Biochemist: A tyrosine sits between a lysine and a leucine on one strand of our target, Autophagy-related 8a, in a site bordered by helices. The target sequence is MKFQYKEEHAFEKRRAEGDKIRRKYPDRVPVIVEKAPKARIGDLDKKKYLVPSDLTVGQFYFLIRKRIHLRPEDALFFFVNNVIPPTSATMGSLYQEHHEEDYFLYIAYSDENVYGMAKIN

The starting minibinder, 65 residues long, is QEESEYERRNYNFSNPDERVKRLIREYREVEEEARRSRDSSRERRRMRRIYEEIMEEIDYVEEEQ

In silico complex, binder last:
Amino acid sequence: MKFQYKEEHAFEKRRAEGDKIRRKYPDRVPVIVEKAPKARIGDLDKKKYLVPSDLTVGQFYFLIRKRIHLRPEDALFFFVNNVIPPTSATMGSLYQEHHEEDYFLYIAYSDENVYGMAKIN
Amino acid sequence: QEESEYERRNYNFSNPDERVKRLIREYREVEEEARRSRDSSRERRRMRRIYEEIMEEIDYVEEEQ
Repeated sequence: MKFQYKEEHAFEKRRAEGDKIRRKYPDRVPVIVEKAPKARIGDLDKKKYLVPSDLTVGQFYFLIRKRIHLRPEDALFFFVNNVIPPTSATMGSLYQEHHEEDYFLYIAYSDENVYGMAKIN
Repeated sequence: QEESEYERRNYNFSNPDERVKRLIREYREVEEEARRSRDSSRERRRMRRIYEEIMEEIDYVEEEQ
């Protein structure tokens, strides 16, 4: 998946920061949240978060919904490595399974249930 | 005993994971009250304040320059 954060920050800098943050805040996980390509949904004014490890994906989903000002009828889906994570998982378990080598967890959001409009594929 | 109280208060204050989870729980409780109310303006204002506290807790702490 493609993230603007990775384009704006060199890998070595991201890894150094992620390593420092994980050591300083061991009960939290650093998360980057960005809009998926081709998504027709509101922008997120802040994309960098430090969330408690035992916060559930469903709880985080709820918080992001509110931040992008979605109406109740608007659809929202999270993607981690091109799959929708289960809402009952914790952010800590999601981080353990899917963090990148820079020690960040990357989450994309979209109004469609397939990442990047890959509904053809 | 005063030290015990201080230690409990200090421990709870310094445990942001519990605070965030408690605040989310409070938000949902107030949301439920709002659904049952004919005039939910007070509940919605409280929900907004709780949400702002939650987002303050999970906002990323920027490293210095």

Structural biologist: Every structure and binding effect here is a computer model's judgment, not a measurement. Each mutant changes the binder and is compared with the baseline, the best design so far.

Biochemist: Binder Lys21, in helix 2, forms a salt bridge with target Asp54. After Lys21Phe, is binding more or less avid?

Structural biologist: More avid, the model suggests, so this becomes the baseline. The ring meets target Pro52, Asp54 and Leu55, although binder Ile24 eases off Gln59. Covering nonpolar surface probably outweighs the lost charge pair.

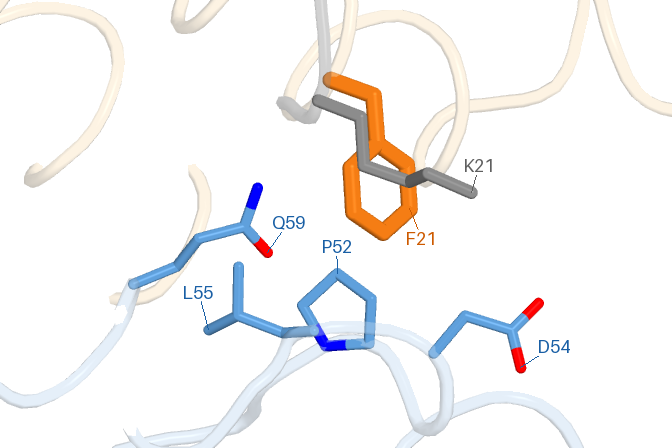
Lys21Phe near target Pro52, Asp54 and Leu55, with the old side chain gray, the new one orange and target residues blue. These views use one predicted model apiece and draw its polar contacts as dashes; the text follows the consensus of the predictions, so the two can differ.

Biochemist: Should I order Val20Asp/Phe21Tyr/Arg28Val/Ile58Phe? Binder Val20 and Phe21 share target Pro52, binder Arg28 grazes Phe62, and Ile58 lies against target Tyr49 and Val51.

Structural biologist: Predicted binding is far worse, with no reliable placement of the binder. Added charge or bulk may disrupt nonpolar contacts, but no single change can be blamed.

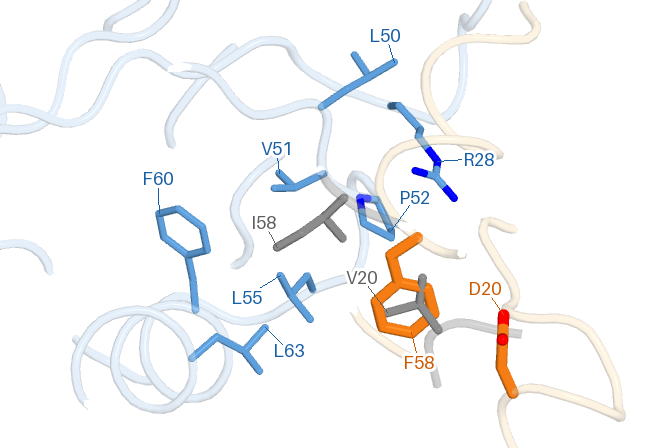
Ile58Phe and Val20Asp laid onto the earlier pose, near target Leu50, Val51 and Pro52.

Biochemist: Will Tyr27Trp/Met55Arg/Glu57Asp/Glu62Asn engage more strongly? Tyr27 touches target Phe62 and Lys66, and Met55 touches Leu63 and Arg67. The glutamates pair with target Arg28 and Lys48, respectively.

Structural biologist: No, far less strongly in the prediction, and the docking is uncertain. Placing arginine beside target Arg67 while altering two salt bridges could be costly, though these effects are inseparable.

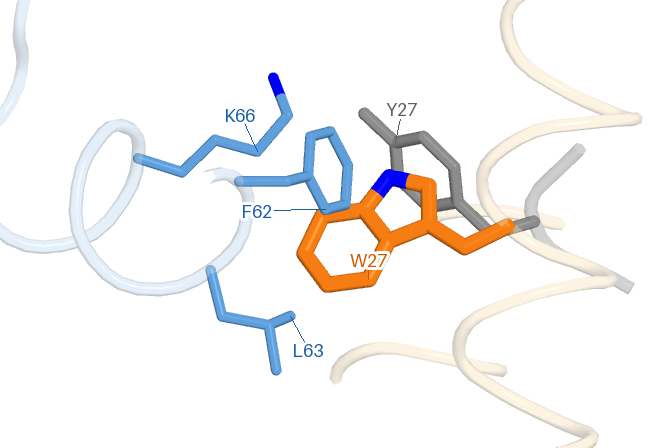
Tyr27Trp laid onto the earlier pose, near target Phe62, Leu63 and Lys66.

Biochemist: Besides its side-chain contacts, binder Ile58 makes a backbone hydrogen bond with target Leu50. Does Ile58Asp undermine the baseline?

Structural biologist: Yes, predicted binding falls sharply and no convincing pose emerges. Burying a carboxylate against target Tyr49 and Val51 probably costs too much lost hydration.

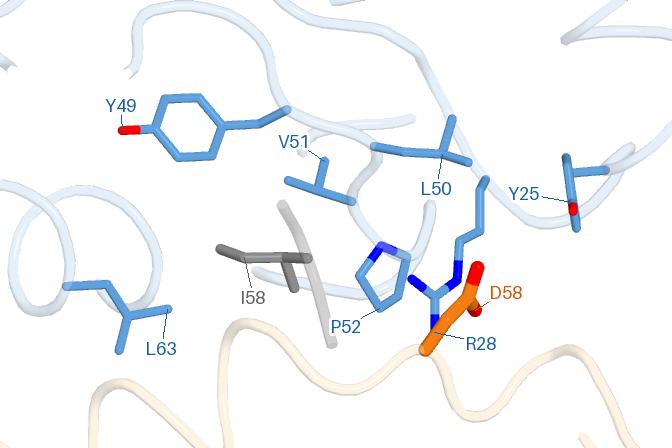
Ile58Asp laid onto the earlier pose, near target Tyr49, Leu50 and Val51.

Biochemist: Binder Ile24 only brushes target Leu55 and Gln59. Ile24Leu: keep, cut or indifferent?

Structural biologist: Keep; modelled binding improves, giving a new baseline. Leucine settles against Gln59. Branching farther from the backbone may fit better here, and generally suits helices.

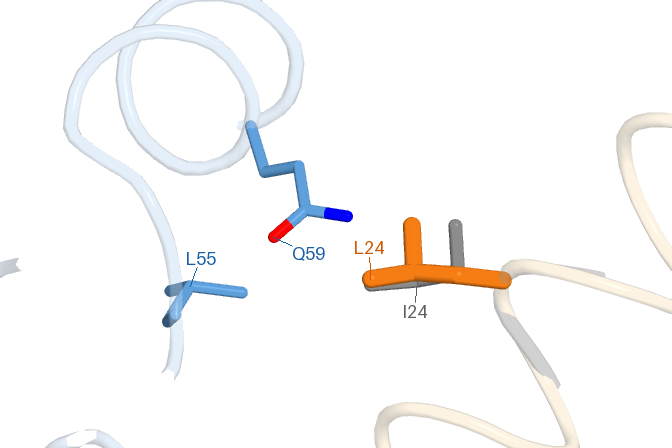
Ile24Leu beside target Leu55 and Gln59.

Biochemist: Binder Val20 rests on target Pro52. Is Val20Trp tolerated without loss of affinity?

Structural biologist: No, much of the predicted affinity goes, along with any dependable pose. The indole is probably too large for this spot.

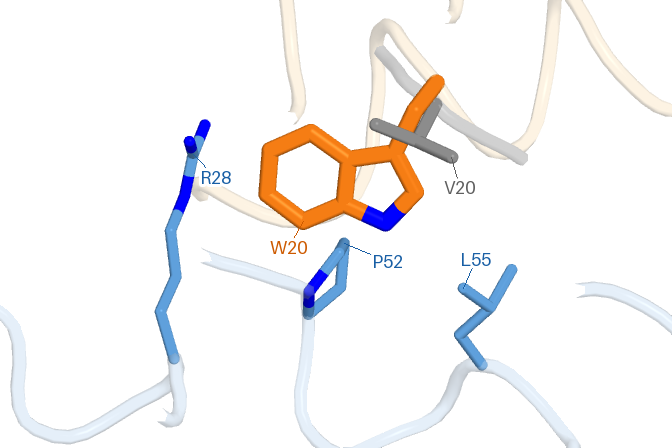
Val20Trp near target Arg28, Pro52 and Leu55.

Biochemist: What about Arg28Phe/Tyr51Ile/Glu52Asp/Val61Pro? Only Tyr51 has steady contacts, touching target Leu63 and Lys66 and hydrogen-bonding to the backbone of Leu63 and Arg67. More or less avid?

Structural biologist: More avid, by prediction, and all four enter the baseline. Phe28 reaches target Phe62, Ile51 meets Phe62 and Lys66, Asp52 pairs with Arg67, and Pro61 nestles against Ile21, Tyr25 and Leu50. Binder Met55 trades target Leu63 for Tyr49, and Asp59 loses a salt bridge to Arg67. Broader nonpolar coverage may explain the gain, but the credit belongs to the set.

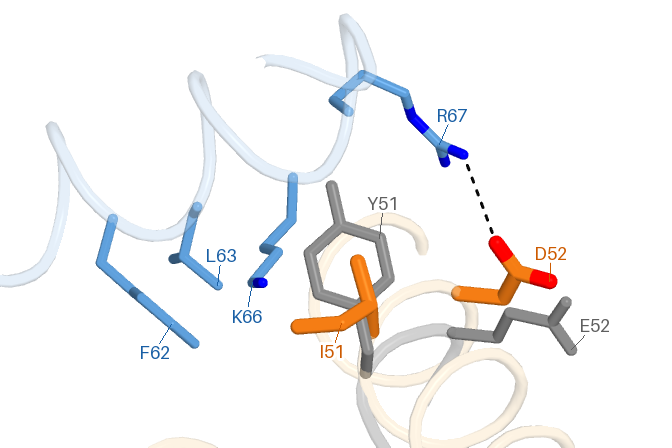
Tyr51Ile and Glu52Asp near target Phe62, Leu63, Lys66 and Arg67.

Biochemist: Binder Tyr60 lies among target Glu17, Ile21, Pro30, Lys48, Tyr49 and Phe104, hydrogen-bonding to Glu17. Would Tyr60Phe bind better or worse?

Structural biologist: Neither; the prediction is about the same, so tyrosine stays. Phenylalanine keeps those neighbors and the backbone bond to Lys48, losing only the Glu17 hydrogen bond. The hydroxyl appears dispensable.

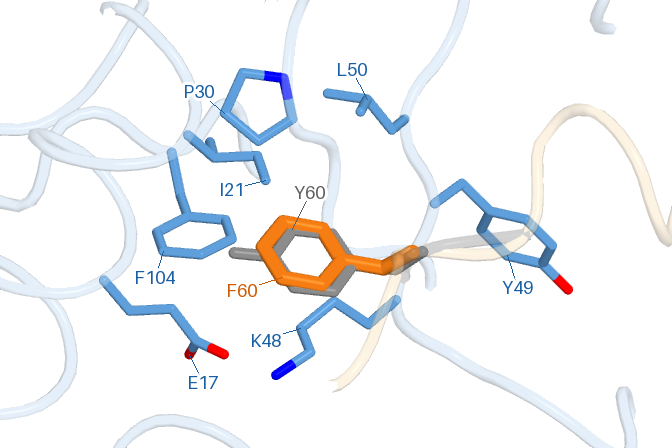
Tyr60Phe among target Glu17, Ile21, Pro30, Lys48, Tyr49 and Phe104.

Biochemist: Binder Glu64, in the tail, has no lasting target contact. Will Glu64Asn strengthen engagement?

Structural biologist: No, it is computed to bind about as strongly. Asparagine finds no partner either, and the baseline stands.

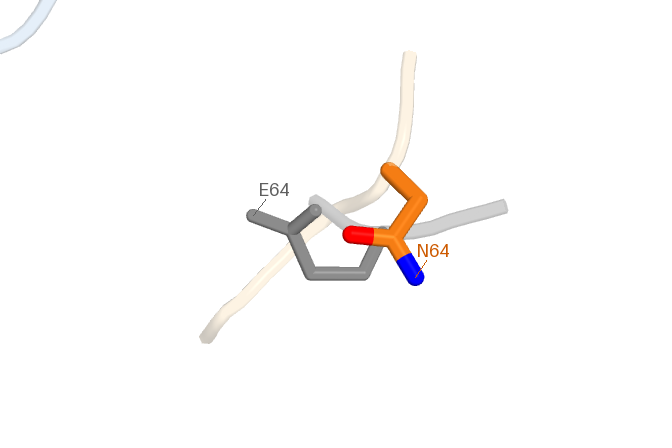
Glu64Asn, with no target residue close enough to draw.

Biochemist: Does Asp17Gly/Leu24Phe/Ile51Phe/Glu57Tyr undermine the baseline? Asp17 has no steady partner, Leu24 touches target Gln59 and Phe62, Ile51 touches Phe62 and Lys66, and Glu57 pairs with target Arg28.

Structural biologist: Yes, modelled binding weakens. Gly17 skims target Pro52, both new phenylalanines reach Leu63, and Tyr57 hydrogen-bonds to Arg28. However, the salt bridges from binder positions 52 and 57 disappear, which may outweigh the added contact. No one change is isolated.

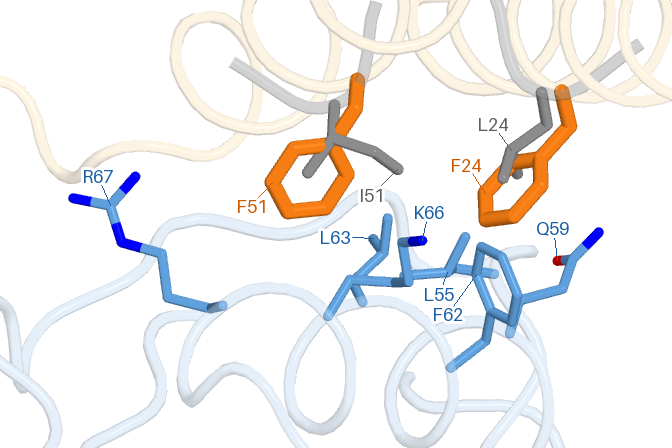
Leu24Phe and Ile51Phe near target Gln59, Phe62, Leu63, Lys66 and Arg67.

Biochemist: Binder Asp59 forms a salt bridge with target Lys46. Your call on Asp59Glu?

Structural biologist: Indifferent; predicted binding is flat, so aspartate remains. Glutamate still touches Lys46 without the salt bridge, suggesting that pairing adds little.

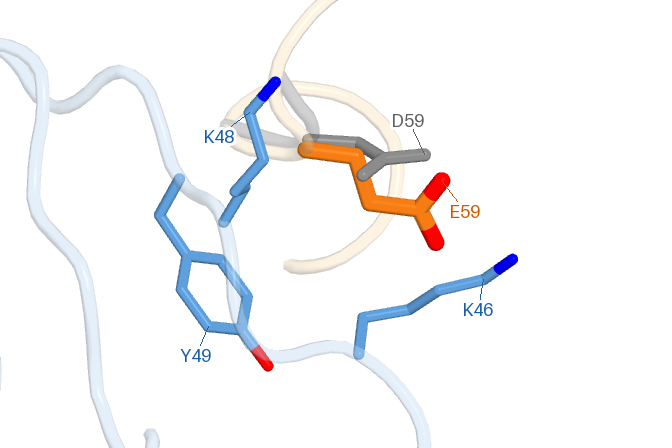
Asp59Glu near target Lys46, Lys48 and Tyr49.

Biochemist: Binder Glu63 pairs with target Lys20. Is Glu63Asn tolerated?

Structural biologist: Yes, with expected affinity about unchanged, though it isn't adopted. Asparagine makes no steady contact. Water probably competes well for this peripheral charge pair.

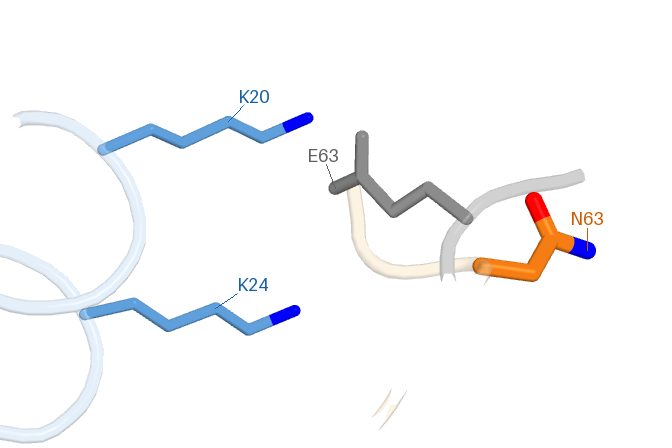
Glu63Asn near target Lys20 and Lys24.

Biochemist: Back to binder Leu24, against target Gln59 and Phe62. More or less avid after Leu24Glu?

Structural biologist: Less avid, the model says. Glutamate hydrogen-bonds to Gln59 but leaves Phe62, and binder Glu62 loses its bridge to target Lys48. A polar bond seems a poor substitute for leucine's nonpolar fit.

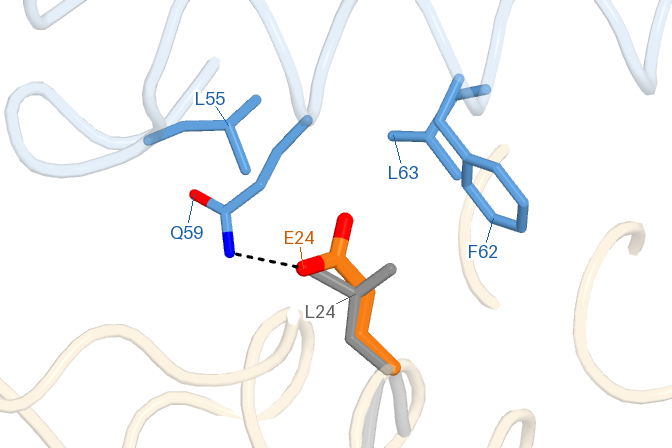
Leu24Glu near target Leu55, Gln59, Phe62 and Leu63.

Biochemist: Binder Tyr27 leans on target Phe62 and hydrogen-bonds to Lys66. Is Tyr27Glu worth ordering?

Structural biologist: Predicted binding drops. Glutamate still touches Phe62 but makes no bond to Lys66, despite their opposite charges, and binder Phe28 slips off Phe62. The tyrosine ring may help organize this aromatic cluster.

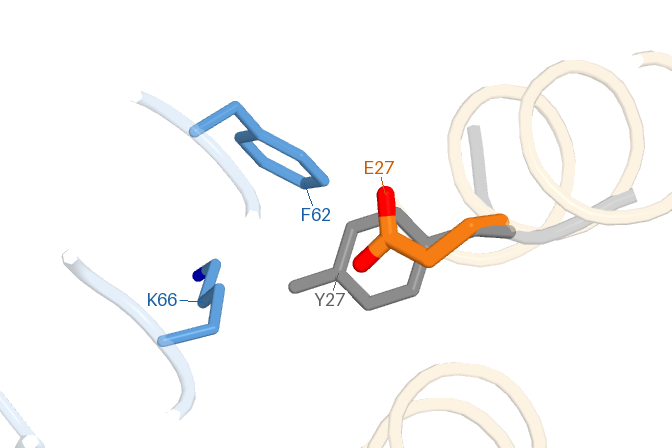
Tyr27Glu beside target Phe62 and Lys66.

Biochemist: Will Asp17Asn/Phe28Tyr/Ile51Met/Glu57Trp engage more strongly? Asp17 is unpartnered, Phe28 and Ile51 share target Phe62, and Glu57 holds target Arg28 through backbone and side chain.

Structural biologist: No, far less strongly, as modelled. Asn17 hydrogen-bonds to target Asp27, Tyr28 keeps Phe62, and Met51 shifts from Phe62 to Leu63. Trp57 only grazes Arg28 and Leu50. Binder bonds from Tyr27 to Lys66 and Asp52 to Arg67 also vanish, though Asp59 picks up Arg67. Losing the grip on target Arg28 is one plausible cause among several.

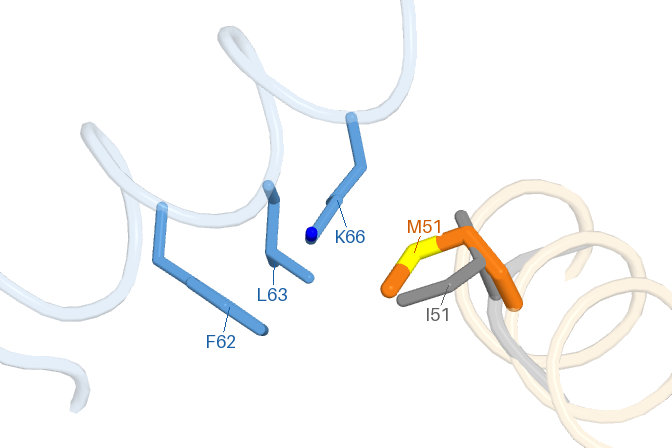
Ile51Met near target Phe62, Leu63 and Lys66.

Biochemist: Binder Pro16, in a loop, touches target Asp27. Does Pro16Leu undermine anything?

Structural biologist: It keeps pace in the prediction, and proline stays. Leucine has no lasting partner, and a few contacts elsewhere fade, so this edge contact seems optional.

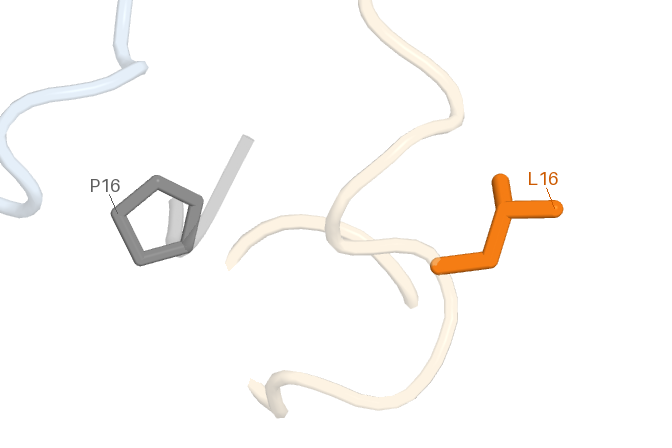
Pro16Leu with the old binder laid onto the new pose and no target residue close enough to draw.

Biochemist: Binder Phe21 covers target Pro52, Asp54 and Leu55. Keep or cut Phe21Leu?

Structural biologist: Indifferent; computed binding is level, so phenylalanine remains. Leucine gives up Pro52 but holds Asp54 and Leu55. Nonpolar character apparently matters more here than aromaticity.

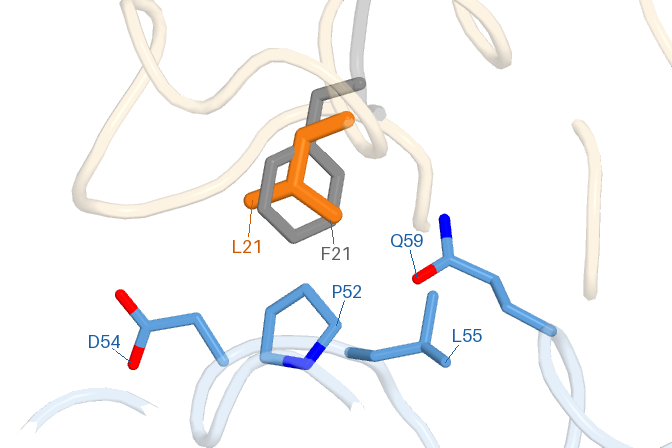
Phe21Leu near target Pro52, Asp54, Leu55 and Gln59.

Biochemist: Which design comes out best overall?

Structural biologist: The one carrying Lys21Phe/Ile24Leu/Arg28Phe/Tyr51Ile/Glu52Asp/Val61Pro, with a confidently modelled interface and far better predicted binding than the start. Its sequence is QEESEYERRNYNFSNPDERVFRLLREYFEVEEEARRSRDSSRERRRMRRIIDEIMEEIDYPEEEQ

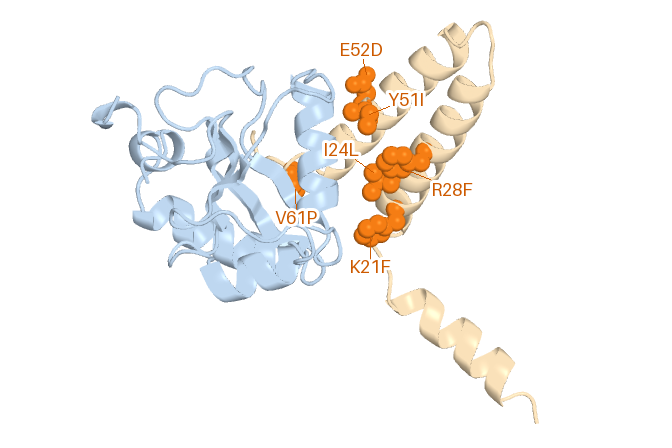
The final complex, target pale blue and binder pale orange, with side chains that differ from the start as orange spheres.

Biochemist: So what does this target want from a binder?

Structural biologist: The predictions favor well-fitted nonpolar side chains. Along the target strand, that means isoleucine at binder position 58 against Tyr49 and Val51, and tyrosine or phenylalanine at 60 toward Ile21 and Phe104, both anchored by backbone hydrogen bonds. Around target Pro52 and Leu55, they favor a small residue like valine at 20 and phenylalanine or leucine at 21. Target Phe62 suits leucine at 24 and tyrosine at 27.

Binder Phe28, Ile51, Asp52 and Pro61 are supported only as a group. Glu57, facing target Arg28, looks worth keeping, though it is never changed alone. Positions 16, 59, 63 and 64 accept the substitutions tried. The predictions argue against tryptophan at 20 and against acidic side chains at 24, 27 and especially 58.